Designing a minibinder against a DUF3299 domain-containing protein

The target is a DUF3299 domain-containing protein from Schleiferiaceae.

Target sequence: MTVLALLIVQLGHSQKILTWFTLGTTLSGEDPARPGFYQPIFSPELEKYNGQEVILTGYVIPVDFSNNTYALSKTPFANCFFCGKAGIETVVGLRFKNRQSKFLVDQFIVVKGILRLNKHPNGDFIYYLENAELHG

Starting binder sequence: QQQQQRQNRLFFLRLYERVAKSALKKAKAKGKGNGKDIIKAFEKFEKLLKKLQKSDNKKDIEEFLKLFKKLLKFYNQ

Predicted structure:
Amino acid sequence: MTVLALLIVQLGHSQKILTWFTLGTTLSGEDPARPGFYQPIFSPELEKYNGQEVILTGYVIPVDFSNNTYALSKTPFANCFFCGKAGIETVVGLRFKNRQSKFLVDQFIVVKGILRLNKHPNGDFIYYLENAELHG
Amino acid sequence: QQQQQRQNRLFFLRLYERVAKSALKKAKAKGKGNGKDIIKAFEKFEKLLKKLQKSDNKKDIEEFLKLFKKLLKFYNQ
């Protein structure tokens, strides 16, 4: 009796795929300490990803190439983001592990990085991927 | 929820400005960003950006996005 037991033991390299649907569960609520100012309210589902390595796809925005500062957008940035109901939950700041120099604006990419939820954004991104790198 | 939409609007207008400034900086590093046409386009872009902080005039939005795309051509080279 010959059993070729290919135990495909996928050693703990679970790669968590983050979606814009999950990022879109973020709500906006008025800050009780600052009436008239709004802050993010992250869902319990999204909070599970905080501090985890995730894979996210989207359109790249070169925010400041000289400082290696990028963002990933749910939709192409050439669209008018302030014309509709699109909110700040549709963009993620990117802090690449290594300097990037070859992105085109709105290039569609797959990125891997550590999700950070920014609870006190003060006009900056509410999400970041830290130690980011291309995944595909 | 008018205050939330205005907060989002200002966030995105500032993001457009950062990207446009980055595009101009990259063009200058390549020796392409000192022409009168790119400088004039950027000046018009900045004027429209300030106007759009208080207004959602569709013609101004269309011109703003047109100027933004023009500035991006220098980045995508």

No measurements support the structures or binding outcomes described here; all are computed predictions.

1. The prediction for S22L, F68L and K69L is essentially no change in binding. In the binder's first helix, L22 trades serine's hydrogen bond to the target's F65 backbone for nonpolar contact with P62, V63 and F65. In the third helix, L68 loses the target's F77, and L69 only grazes its A78. Gains and losses may cancel. The starting design remains the baseline.

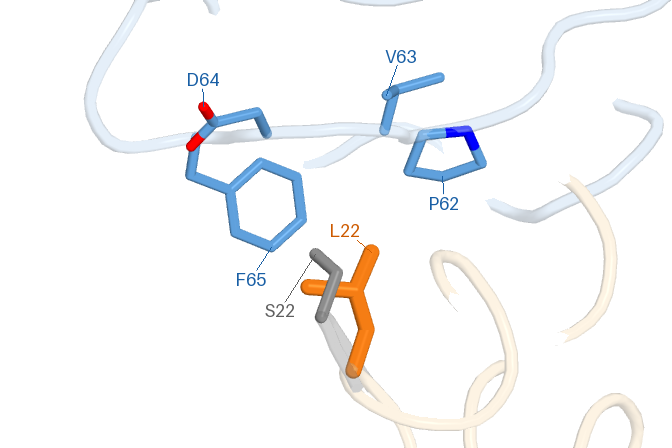
S22L beside target P62, V63, D64 and F65, with the old side chain gray, the new one orange and target residues blue. Here and below, any dashes link polar atoms that lie close in one sampled model; the text goes by what most predictions agree on, which may be fewer bonds.

2. Predicted binding with S22N, A41I and L65M improves. N22 hydrogen-bonds to the backbone of target P62 as well as F65, plausibly because its amide reaches farther than serine's hydroxyl. M65, in the third helix, keeps the contact with target C80, while position 41, in the second, stays off the interface. No substitution can be credited alone, and all three enter the baseline.

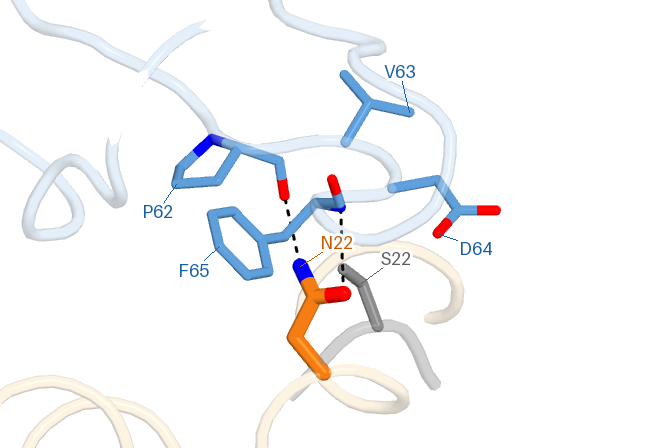
S22N beside target P62, V63, D64 and F65.

3. With K69R and L72V introduced, computed affinity rises. Where lysine rested against target A78, arginine hydrogen-bonds to its backbone, a role suited to the guanidinium group. The smaller V72 still meets target V105, and binder F68 gains contact with A78. The third helix may sit more snugly, though the two effects cannot be separated. Both substitutions join the baseline.

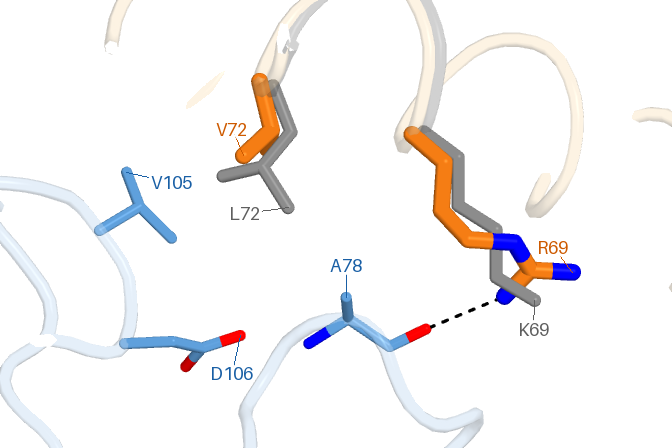
L72V and K69R near target A78, V105 and D106.

4. Under N8Q, Y16R and N57D, predicted affinity holds steady. Y16, in the first helix, hydrogen-bonds to the backbone of target F77, N79 and F81 and lies against F77 and F82. Arginine bonds to F77 and C80 instead and loses F82, perhaps a roughly even exchange. Q8 settles against target G87, and loop position 57 stays clear of the target. The baseline stands.

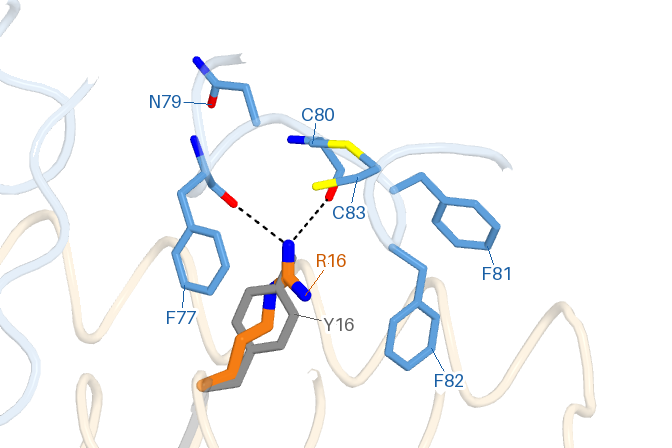
Y16R beside target F77 and N79 through C83.

5. If Q4M, F11Q and I61F are introduced, binding is expected to weaken. Binder F11 nestles among target I88, V91, G123, D124 and F125, whereas polar glutamine only brushes I88. Emptying this largely hydrophobic site is the likeliest cause, although it is not tested alone. M4 keeps target S28 and Y38, and binder F61 exchanges target F82 for G84 while retaining C83. None is kept.

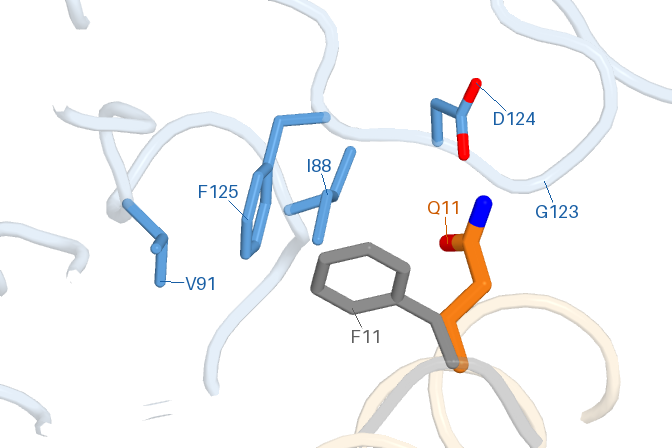
F11Q among target I88, V91, G123, D124 and F125.

6. The predicted effect of Q1H, N8Q and K28I on binding is negligible. The longer Q8 reaches the backbone of target I88 and forms a hydrogen bond where asparagine made only glancing contact. Binder position 1 still just skims target Y38, and binder position 28 makes no lasting contact. The baseline is unchanged.

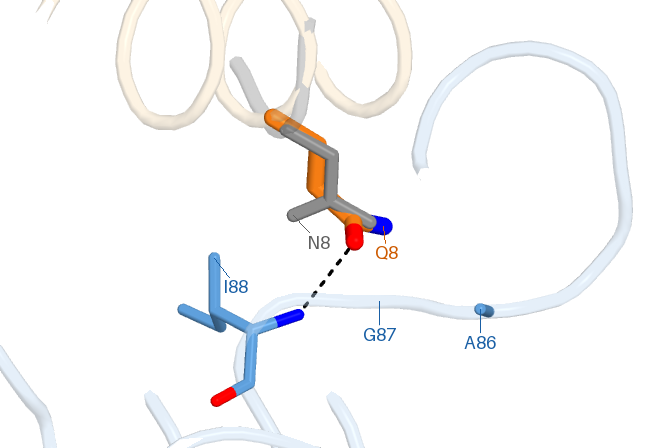
N8Q beside target A86, G87 and I88.

7. Modelled binding with Q1H and N8Q alone holds. Q8 again bonds to the target's I88 backbone, so omitting K28I makes no evident difference. A hydrogen bond at the interface rim may do little more than replace one to water. Neither substitution is adopted.

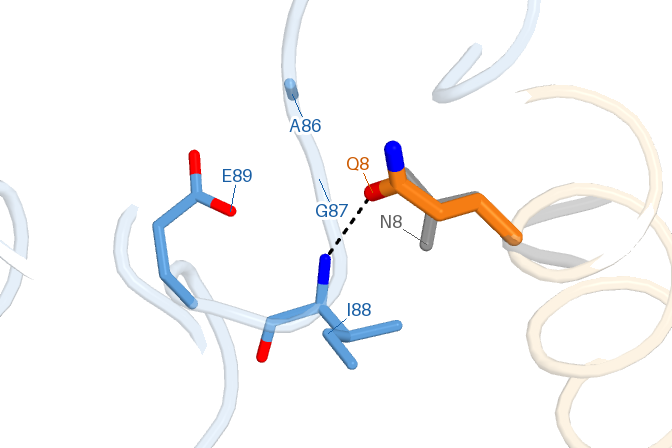
N8Q beside target A86 through E89.

8. With N8Q and Y16R introduced, computed affinity stays level. R16 bonds to the backbone of target F77, C80 and F81, but Q8 now touches the target only lightly. Binder R9, L13 and I61 gain contact with target F81 as L13 and F64 lose F82, suggesting that contacts shift between neighboring rings without net benefit. The baseline stays.

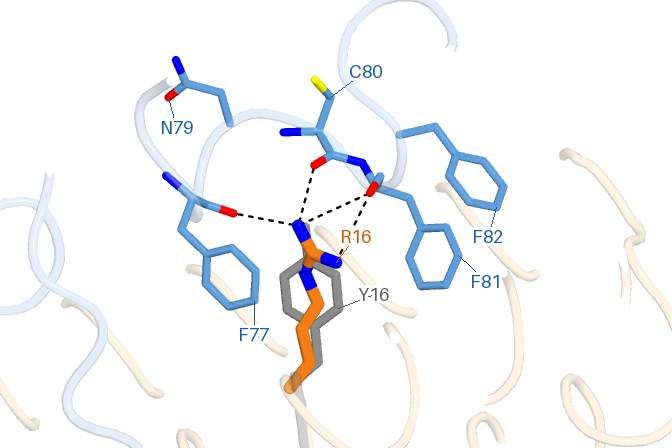
Y16R beside target F77 and N79 through F82.

9. Under F12L and N22A, predicted affinity goes down. The smaller L12 keeps target F81 and G87 and adds A86, but loses the hydrophobic I88 and V91. A22 cannot make asparagine's hydrogen bonds and, unlike the leucine of trial 1, offers no steady contact in their place. Either loss could matter, and both substitutions are dropped.

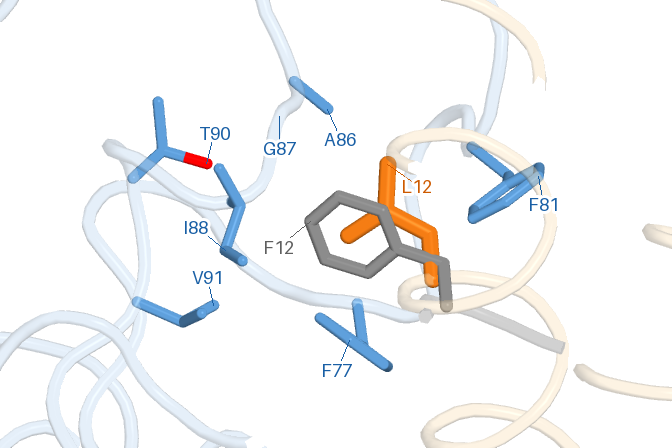
F12L among target F77, F81, A86, G87, I88, T90 and V91.

10. If Q1W and M65Y are introduced, binding is predicted to weaken. W1, like glutamine, hardly meets target Y38. Y65 gives up methionine's contact with target A78 but keeps C80, adds N79 and F82, and hydrogen-bonds to the F81 backbone. These contacts do not explain the decline, though a rigid ring may fit less easily than a flexible chain. The baseline is retained.

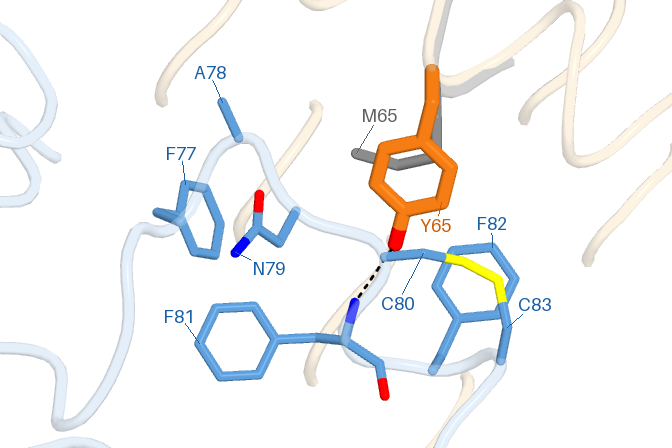
Y65, from M65Y, beside target F77 through C83.

11. The computed result for Y16R, N22T and F64L is little change in binding. R16 bonds to the backbone of target F77 and C80. T22 bonds to the target's V63 backbone in place of P62 and F65, and binder L64 meets target F81 instead of F82. Each position finds alternative partners, which may explain the tolerance. Nothing is carried forward.

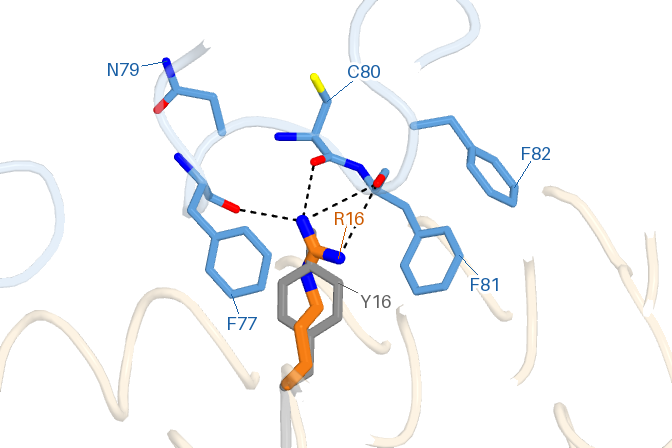
Y16R near target F77, N79, C80, F81 and F82.

12. Predicted binding with Y16F, R18A and V19I worsens. F16 still lies against target F77 but, lacking a hydroxyl, makes none of tyrosine's backbone hydrogen bonds. A18 keeps target V63, and I19 extends from target F77 to I61 and V105. Binder K25 also loses its salt bridge to target D64, and N22 its bond to F65. Lost polar contacts are a plausible cause, but no single substitution is isolated. All are discarded.

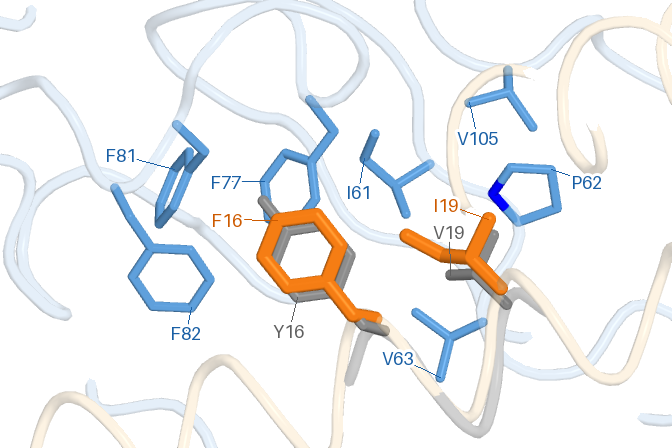
Y16F and V19I among target I61, P62, V63, F77, F81, F82 and V105.

13. With Y16R and G33K introduced, modelled affinity holds steady. Binder loop position 33 has no stable target contact before or after. R16 bonds to the backbone of target F77 and C80, supporting the inference that arginine, unlike phenylalanine, can take over part of tyrosine's polar role. The baseline remains.

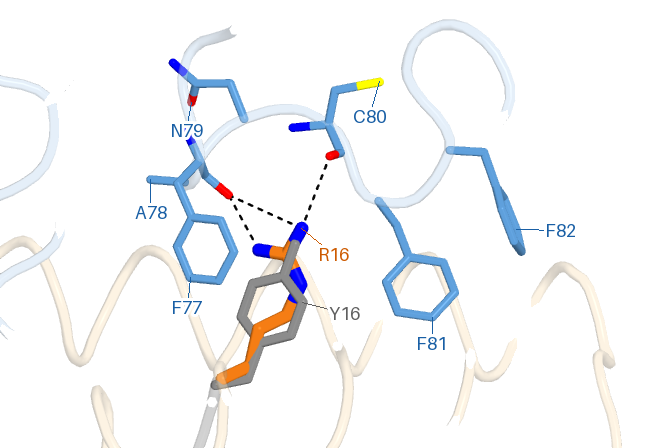
Y16R beside target F77 through F82.

14. Under Q4H, N8Q and R9Y, predicted affinity stays about the same. Early in the first helix, H4 keeps target S28 and Y38 and adds a hydrogen bond to S28. Q8 bonds to the target's I88 backbone, and Y9 replaces arginine against target F82. Extra bonds at this end again bring no clear benefit, and the baseline stands.

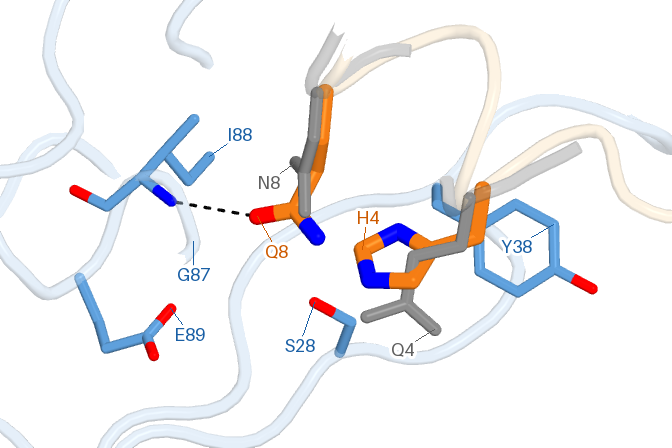
N8Q and Q4H near target S28, Y38, G87, I88 and E89.

15. If Q1H and Y16R are introduced, binding is expected to stay much the same. H1 remains on the fringe of target Y38. R16 now engages only target F77, through side-chain contact and a backbone hydrogen bond, so tyrosine's full network appears dispensable. Neither substitution is kept.

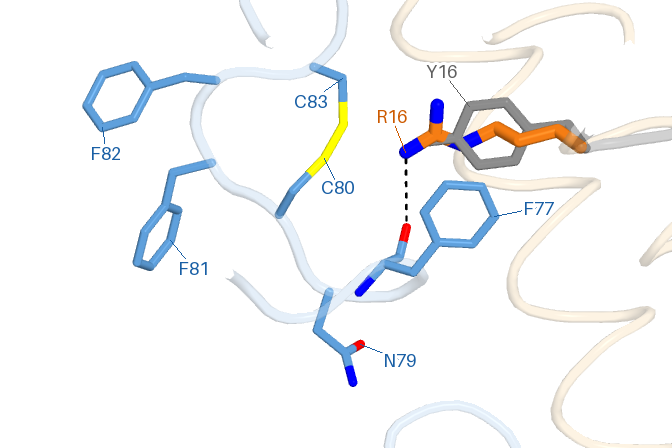
Y16R near target F77, N79, C80, F81, F82 and C83.

16. The prediction for Y16R and F42Y is no appreciable change in binding. Position 42, in the binder's second helix, is off the interface with either ring. R16 again holds only target F77, and binder V19 loses its own contact with F77, as in every Y16R variant. That recurring cost may help explain why arginine offers no advantage. The baseline is unchanged.

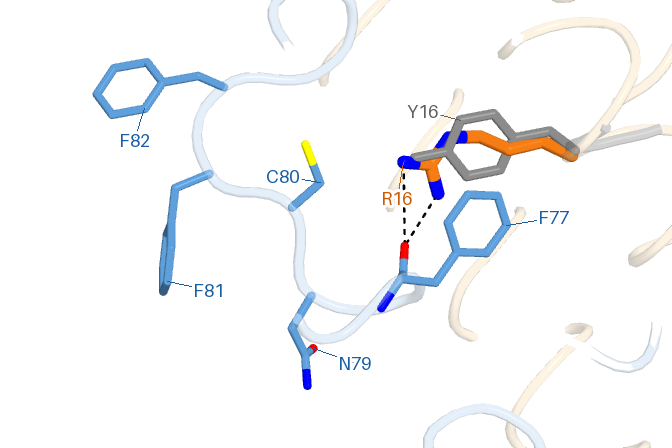
Y16R with target F77, N79, C80, F81 and F82.

17. Computed binding with Y16R and N22T holds. R16 bonds to the target's F77 backbone, while T22 bonds to its V63 backbone and rests against F65. The result matches trial 11, suggesting that F64L matters little there and that position 22 accepts different backbone partners. Neither substitution is adopted.

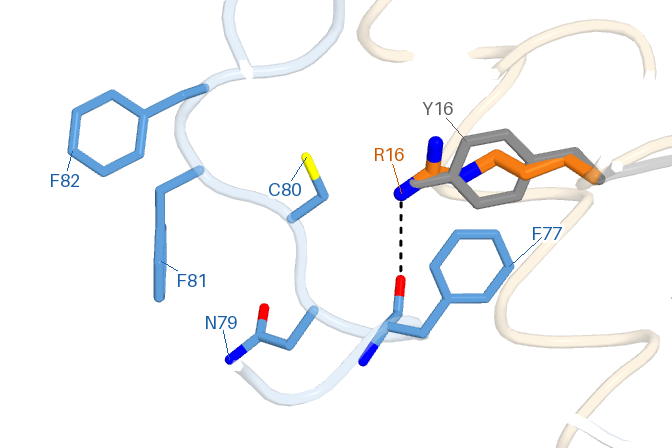
Y16R alongside target F77 and N79 through F82.

The best design overall is the baseline set in trial 3, carrying S22N, A41I, L65M, K69R and L72V. It is predicted to bind better than the starting design, and its interface is modelled with confidence.

Final binder sequence: QQQQQRQNRLFFLRLYERVAKNALKKAKAKGKGNGKDIIKIFEKFEKLLKKLQKSDNKKDIEEFMKLFRKLVKFYNQ

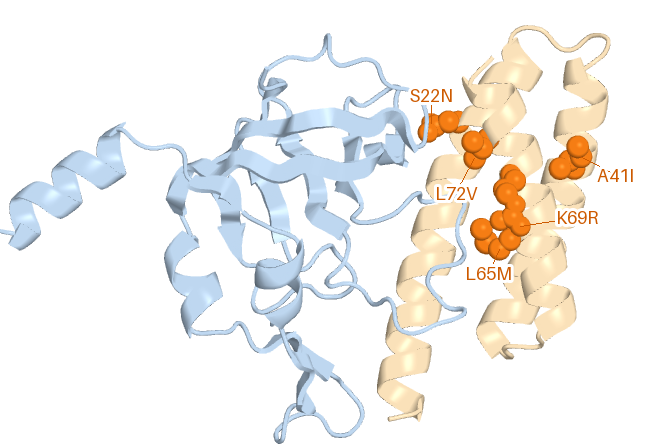
The whole final complex, with the target pale blue, the binder pale orange and side chains that differ from the start shown as orange spheres.

The predictions favor a binder whose first and third helices cover the target's hydrophobic surface and hydrogen-bond to its exposed backbone. In the first helix, they favor phenylalanines at 11 and 12 against target I88 and V91, with nonpolar L15 and V19 over target F77. Position 16 suits a large hydrogen-bond donor, tyrosine or arginine, directed at the target's F77 backbone. Position 22 suits asparagine, or alternatively threonine, beside target P62 through F65, with binder K25 pairing with target D64.

In the third helix, the predictions favor hydrophobic side chains at 61 and 64 near target F82, methionine at 65 by C80, phenylalanine at 68 over F77, arginine at 69 for the A78 backbone and valine at 72 against V105.

Changes to approach with caution are a polar residue at 11, smaller residues at 12 or 18, loss of the donor at 16, alanine at 22 and aromatic rings at 61 or 65. Each appears in a design with weaker predicted binding, although always alongside other substitutions. Extra hydrogen bonds from positions 4 and 8 bring no clear predicted gain.